# Nanobody variants against a putative pre-16S rRNA nuclease

The target was a putative pre-16S rRNA nuclease from Gammaproteobacteria.

Target sequence: MIVIGLDFGLKHLGVSVGDTHSCVANPVGSIYSKSNNFFVKLDAIIRQWCPALIVIGMPLNADGTKQPLSGLVTQFGNQCKERYNLNIEYVDERWTTVEAKAQLFAEGGVKKLDKSLIDAASAQIILQQWFDINSRKS

Starting nanobody, numbered sequentially: QVQLVESGGGLVRPGGSLRLSCAASGSVSNIIVMGWYRQAPGKQRELVARILTLDSTNYADSVKGRFTISRDNAKNAVYLQMNSLKPEDTAVYYCNARILRRRAIDYWGQGTQVTVSS

A model of the two together, with the target as the first chain:
Amino acid sequence: MIVIGLDFGLKHLGVSVGDTHSCVANPVGSIYSKSNNFFVKLDAIIRQWCPALIVIGMPLNADGTKQPLSGLVTQFGNQCKERYNLNIEYVDERWTTVEAKAQLFAEGGVKKLDKSLIDAASAQIILQQWFDINSRKS
Amino acid sequence: QVQLVESGGGLVRPGGSLRLSCAASGSVSNIIVMGWYRQAPGKQRELVARILTLDSTNYADSVKGRFTISRDNAKNAVYLQMNSLKPEDTAVYYCNARILRRRAIDYWGQGTQVTVSS
């Protein structure tokens, strides 16, 4: 089945895609919106891939407590569930931001990366972590 | 199911320019990323440039500022504008597309030769 991974932010939504057969996450890009309305472009992505599941990164403090952004992520996930009639799962983000930057630098060199590549790589790491967790359940 | 056809390679002097084109045909609705790789004799194939579904771009450090990747979604085509060419850019250039239906599969073109020599 196809799975979409999302890295939610106030002005940027990182997007990744993968399948449960290969269990490999791929970066798709970043959706920018000044108004925090990502649904125009996200609708097109959902229509293109027809995913069975959306996975969203959950930002947490190092001790596992919620951040202010955590509530906005949950609200966004509920909007996606209602809009697309898809199950929504969350992945703990506490380790993903540092690792996404390291992977980008290893593949694209050491030079400054634009925000959209960072967002796409963060969403890729979120989805890959979901695949890694779920491949161990067999 | 998907065919990639490259064009635009050739022989050029140092400092010159070339524009590579790659057209994807077949079942092309599910392209995740398109890009260009190159392989010089005796070297491994390396990423040159790629463009993601939402038009984010990634370049090898050796080509930043000289090469520009672009895409025409209506034609399912990707382009590589290569400026200020150097002898070290001499290689076979391959178009790549990664497509996801049930699983992600890479498709490759046959390659086009770029030679930068005086």

All structures and binding changes were computed predictions, not laboratory measurements.

## Round 1

N to D at position 58, placed in the starting binder, shifted predicted binding strongly upward. This CDR2 residue kept its contact with target L117 and added a salt bridge to target K111, which binder D61 now also touched. Pairing a new negative charge with that lysine probably outweighed the contacts lost from binder L54 and S56. The variant became the incumbent.

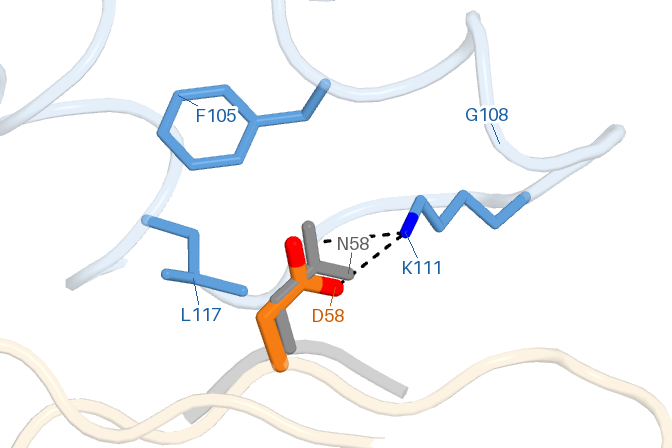
N to D at position 58 near target K111 and L117, with the old side chain gray, the new one orange and target residues blue. Each close-up shows one of several predicted models, with close polar atoms joined by dashes; the text goes by what most predictions agree on, which may be fewer bonds.

## Round 2

In this binder, S to L at position 56 reduced predicted binding. The CDR2 serine had hydrogen-bonded to target S116, whereas leucine only lay against S116 and L117. Binder T53 also lost its backbone hydrogen bond to target V28. Extra nonpolar surface apparently could not replace those bonds, and the serine stayed.

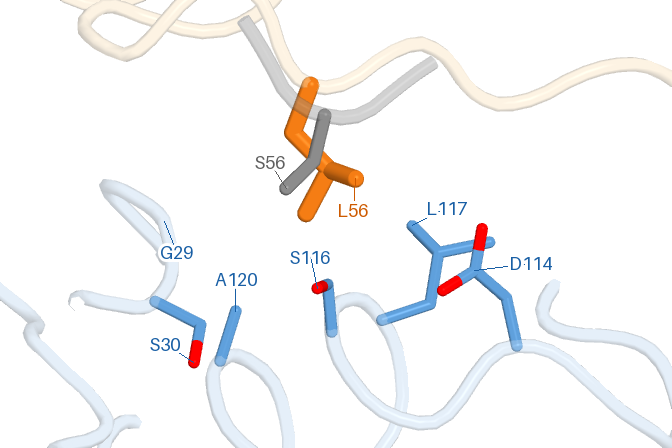
S to L at position 56, with target S116 and L117.

## Round 3

With R to L at position 102, modelled engagement of the target waned sharply. Both CDR3 side chains only grazed target D19 and H21, and binder D61 lost contact with target K111. Removing a positive charge near D19 may have mattered, but the contacts did not explain so large a drop. The change was discarded.

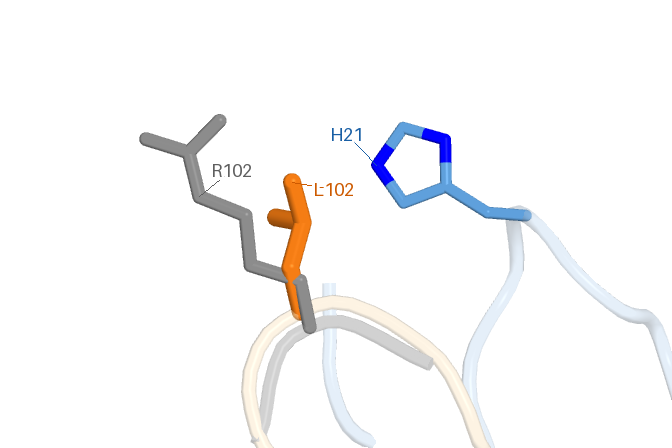
R to L at position 102, beside target H21.

## Round 4

According to the prediction, the variant with S to K at position 56 bound far worse than the incumbent. Serine had hydrogen-bonded to target S116, but with lysine the complex could not be placed reliably. Like leucine, lysine was perhaps too large for this spot, and it was not kept.

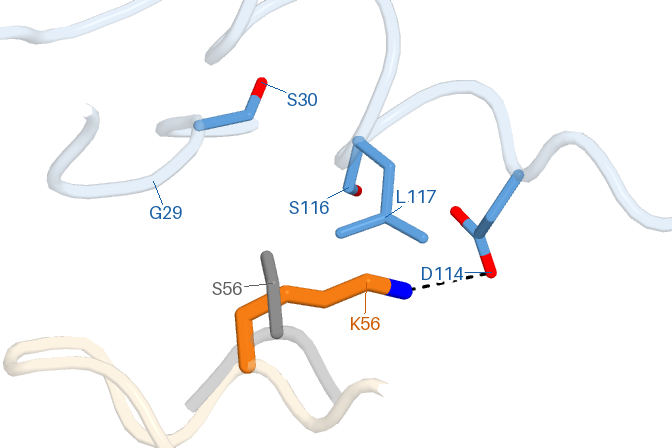
S to K at position 56, with target D114, S116 and L117.

## Round 5

The change was S to T at position 56, and the computed verdict was stabilizing for binding. Threonine preserved the hydrogen bond to target S116 while also nestling against S116 and L117, although binder D61 lost contact with target K111. Unlike leucine or lysine, it retained a hydroxyl and added only a methyl group, which plausibly suited this partly polar helix surface. The variant became the incumbent.

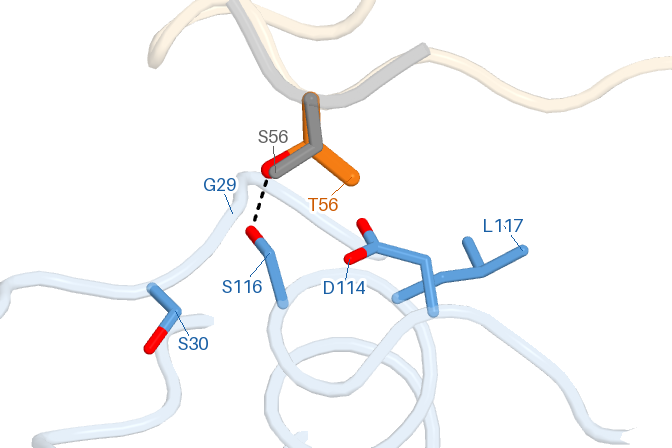
S to T at position 56, with target S116 and L117.

## Round 6

I to S at position 32 sent predicted binding far below the incumbent's. The CDR1 isoleucine had rested against target V17 and N26, and the serine variant gave no dependable binding arrangement. A small polar side chain probably left that patch poorly covered. Isoleucine was retained.

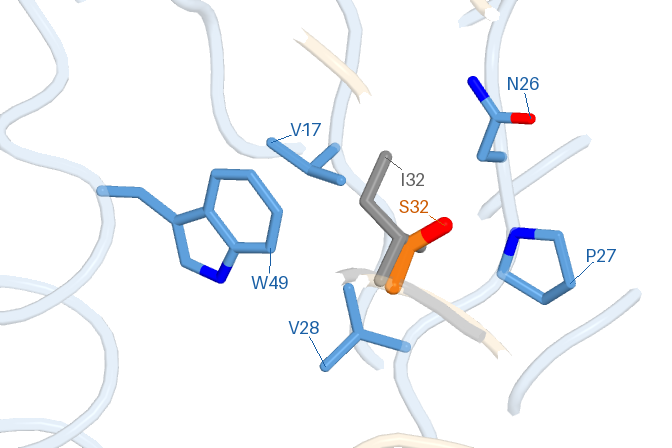
I to S at position 32, with target V17, N26 and W49.

## Round 7

L to R at position 54, placed in the incumbent, shifted predicted binding steeply downward. The CDR2 leucine had lain against the target strand from V28 to I31 and against helix residue I45, with a backbone hydrogen bond to V28. The arginine variant's position on the target was uncertain. A long, charged side chain likely fitted this largely hydrophobic site badly, and the change was dropped.

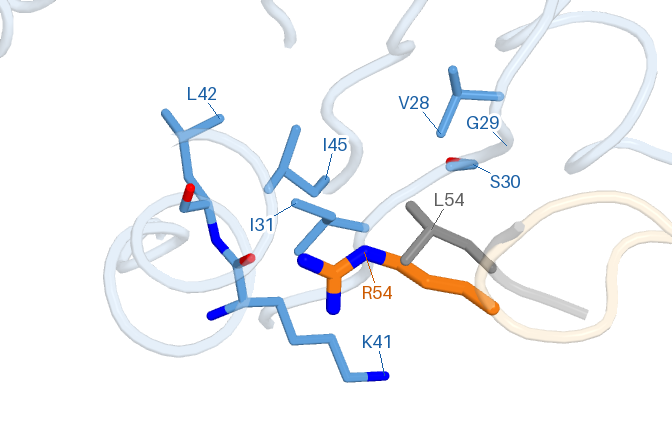
L to R at position 54, overlaid on the earlier design's pose, with target V28 to I31, K41 and I45.

## Round 8

In this binder, L to I at position 52 greatly reduced expected binding. The CDR2 leucine had contacted target P27 and V28, while isoleucine yielded no trustworthy complex. Because the two are equally large and similarly hydrophobic, shape was the likely issue: isoleucine branches closer to the backbone. Leucine stayed.

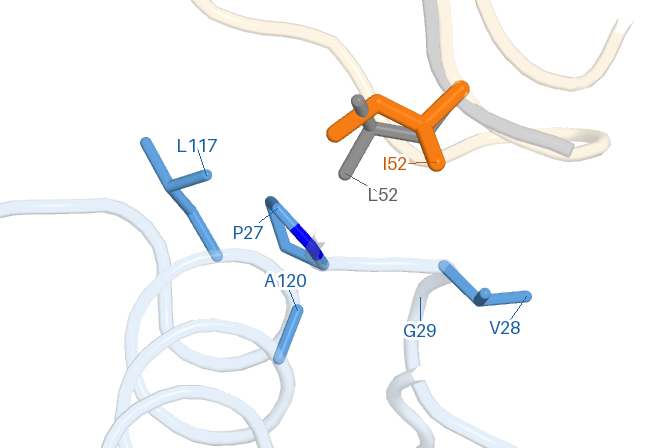
L to I at position 52, overlaid on the earlier design's pose, with target P27, V28 and L117.

## Round 9

With L to Q at position 54, predicted engagement of the target waned. Glutamine held no consistent target contact, giving up leucine's hydrophobic seat and backbone bond to target V28. The interface rearranged: among other shifts, binder D55 gained a salt bridge to target K41, and binder R98 lost its hydrogen bond to target N26. As with arginine, the result suggested that this site preferred a nonpolar side chain. The incumbent stood.

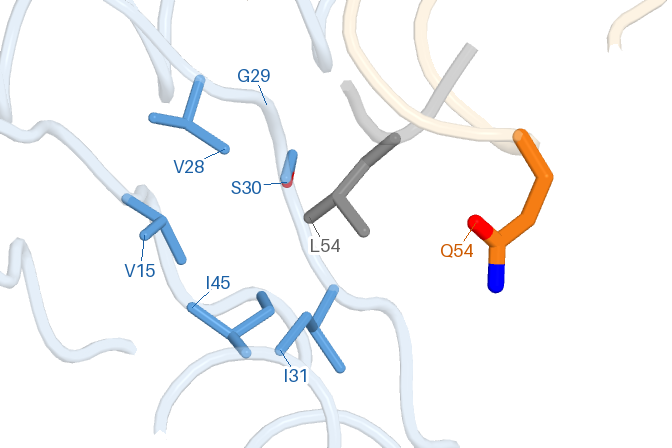
L to Q at position 54, with target V15, V28 to I31 and I45.

## Round 10

This variant combined I to P at position 32, L to G at position 52 and R to G at position 101. It was predicted to bind far worse than the incumbent, and no reliable complex emerged. Binder I32 had contacted target V17 and N26, binder L52 had contacted target P27 and V28, and binder R101 had only brushed target I2. Lost packing or altered loop shapes could have been responsible, but no single change could be blamed. None was kept.

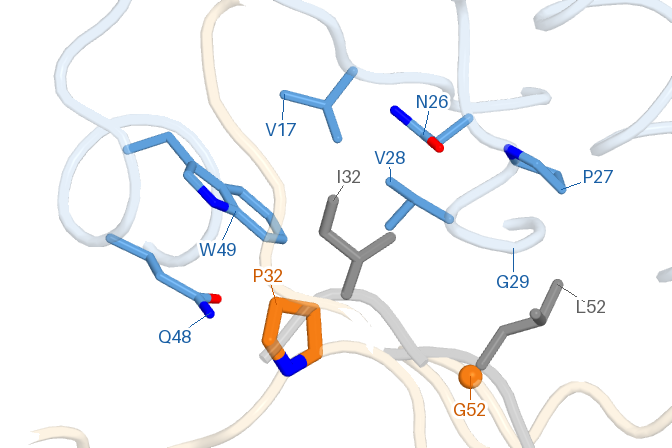
I to P at position 32 and L to G at position 52, overlaid on the earlier design's pose, with target V17, N26, P27 and V28.

## Round 11

The change was T to M at position 57, and the computed verdict was roughly neutral for binding. Both CDR2 residues merely skimmed target L117, so the longer side chain apparently found nothing more to hold. Threonine remained.

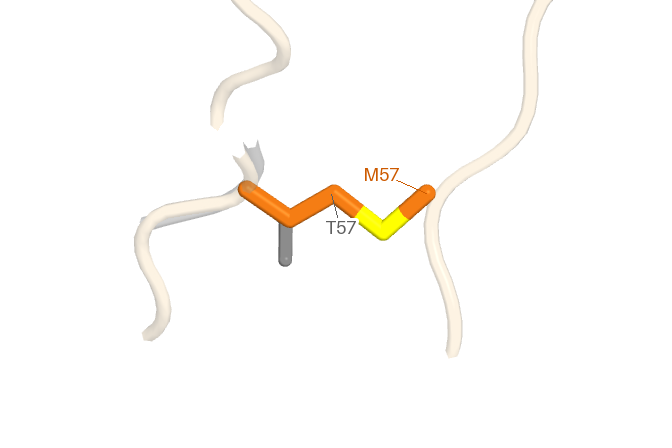
T to M at position 57, with no target residue close enough to draw.

## Round 12

V to Y at position 33, T to M at position 53 and R to I at position 101 together put predicted binding above the incumbent's. In CDR1, tyrosine lightly touched target N26 and P27, where valine had made no stable contact. In CDR2, methionine kept threonine's backbone bond to target V28 and its contacts with V28 and W49, and also reached target Q48. Position 101 in CDR3 still only grazed target I2. Broader coverage may have helped, but the gain could not be assigned to one change. All three entered the incumbent.

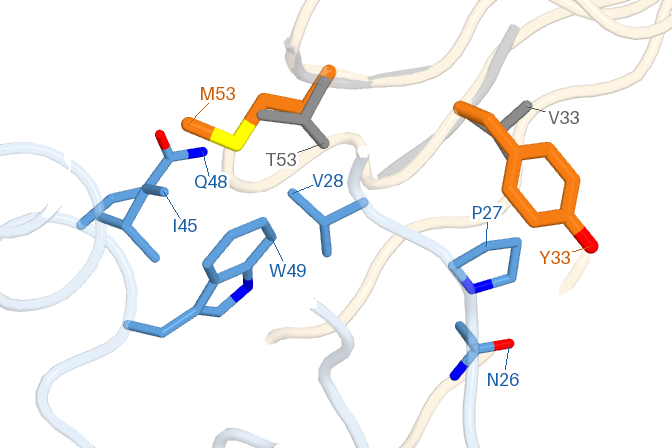
T to M at position 53 and V to Y at position 33, with target N26, P27, V28, Q48 and W49.

## Round 13

T to Q at position 57, placed in the incumbent, left predicted binding about where it was. Glutamine, like threonine and methionine, had only marginal contact with target L117, suggesting that this side chain contributed little. The change was not adopted.

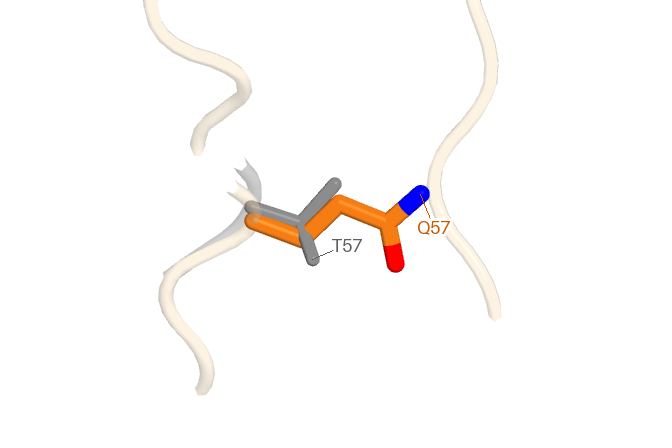
T to Q at position 57, with no target residue near enough to show.

## Round 14

In this binder, M to N at position 53 did not appreciably alter expected binding. Asparagine kept the backbone bond and side-chain contact with target V28, but exchanged methionine's packing against target Q48 and W49 for a hydrogen bond to Q48. The exchange appeared even, so methionine itself was probably not essential. It stayed in the incumbent.

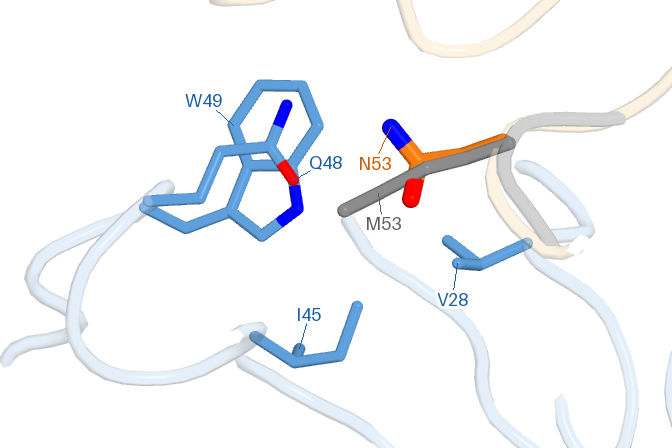
M to N at position 53, with target V28, Q48 and W49.

## Round 15

With R to K at position 98, modelled engagement of the target persisted essentially unchanged. Lysine reproduced the CDR3 arginine's hydrogen bond to target N26 and also leaned against that residue. Either long donor seemed adequate, and arginine was retained.

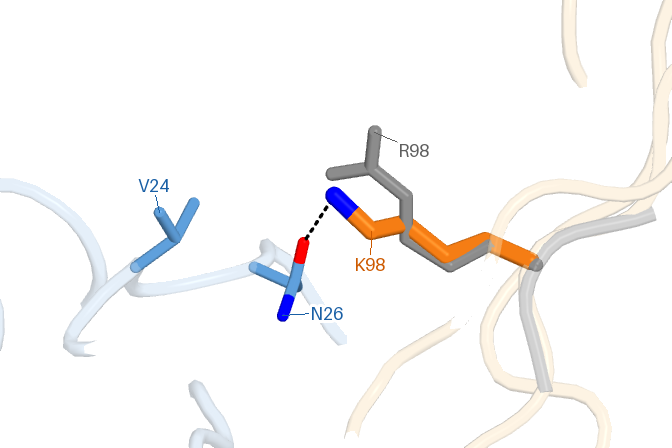
R to K at position 98, with target V24 and N26.

## Round 16

According to the prediction, the variant with I to L at position 31 bound about as well as the incumbent. Both CDR1 residues only brushed target W49, so branching probably mattered less here than at the more closely engaged position 52. The incumbent stood.

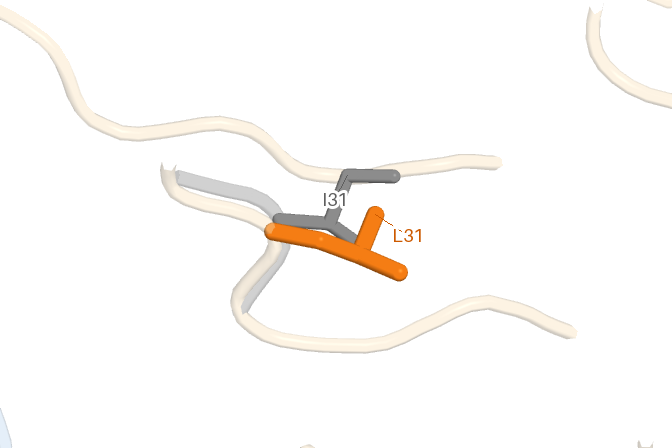
I to L at position 31, with no target residue within drawing range.

## The final design and the target's preferences

The best design came from round 12 and carried Y33, M53, T56, D58 and I101. It was predicted to bind far better than the start, with a confidently modelled interface.

Final sequence: QVQLVESGGGLVRPGGSLRLSCAASGSVSNIIYMGWYRQAPGKQRELVARILMLDTTDYADSVKGRFTISRDNAKNAVYLQMNSLKPEDTAVYYCNARILIRRAIDYWGQGTQVTVSS

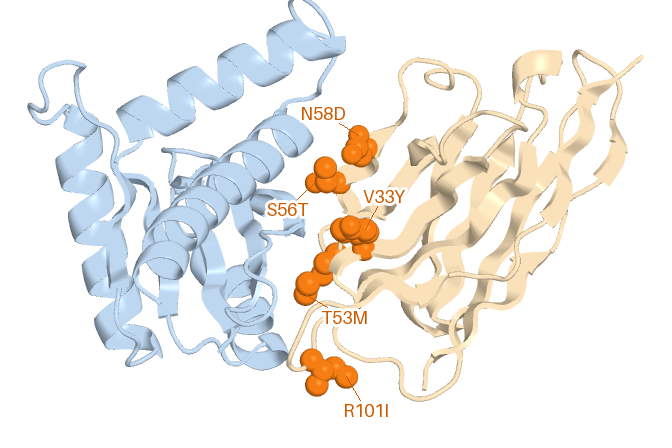
The whole final complex, with the target pale blue, the binder pale orange and side chains differing from the start as orange spheres.

The predictions favored a hydrophobic center in CDR1 and CDR2: binder I32 against target V17, N26 and W49, binder L52 against target P27 and V28, and binder L54 between the target's V28 strand and I45. The backbones of binder positions 53 and 54 hydrogen-bonded to target V28, with either methionine or asparagine serving at 53.

Around that center, they favored a small hydroxyl-bearing residue at binder position 56, preferably threonine, facing target S116 and L117. Aspartate was preferred to asparagine at 58, although its salt bridge to target K111 was not evident in the final model. In CDR3, arginine or lysine at 98 could bond to target N26. Binder L100 covered target I2, V17 to D19 and W49, while binder R103 and A104 met target D19, but those three positions were never varied.

The predictions disfavored serine at binder position 32, isoleucine at 52, polar or charged replacements at 54, large side chains at 56 and leucine in place of R102. The peripheral positions 31 and 57 tolerated the changes tried but offered no predicted gain.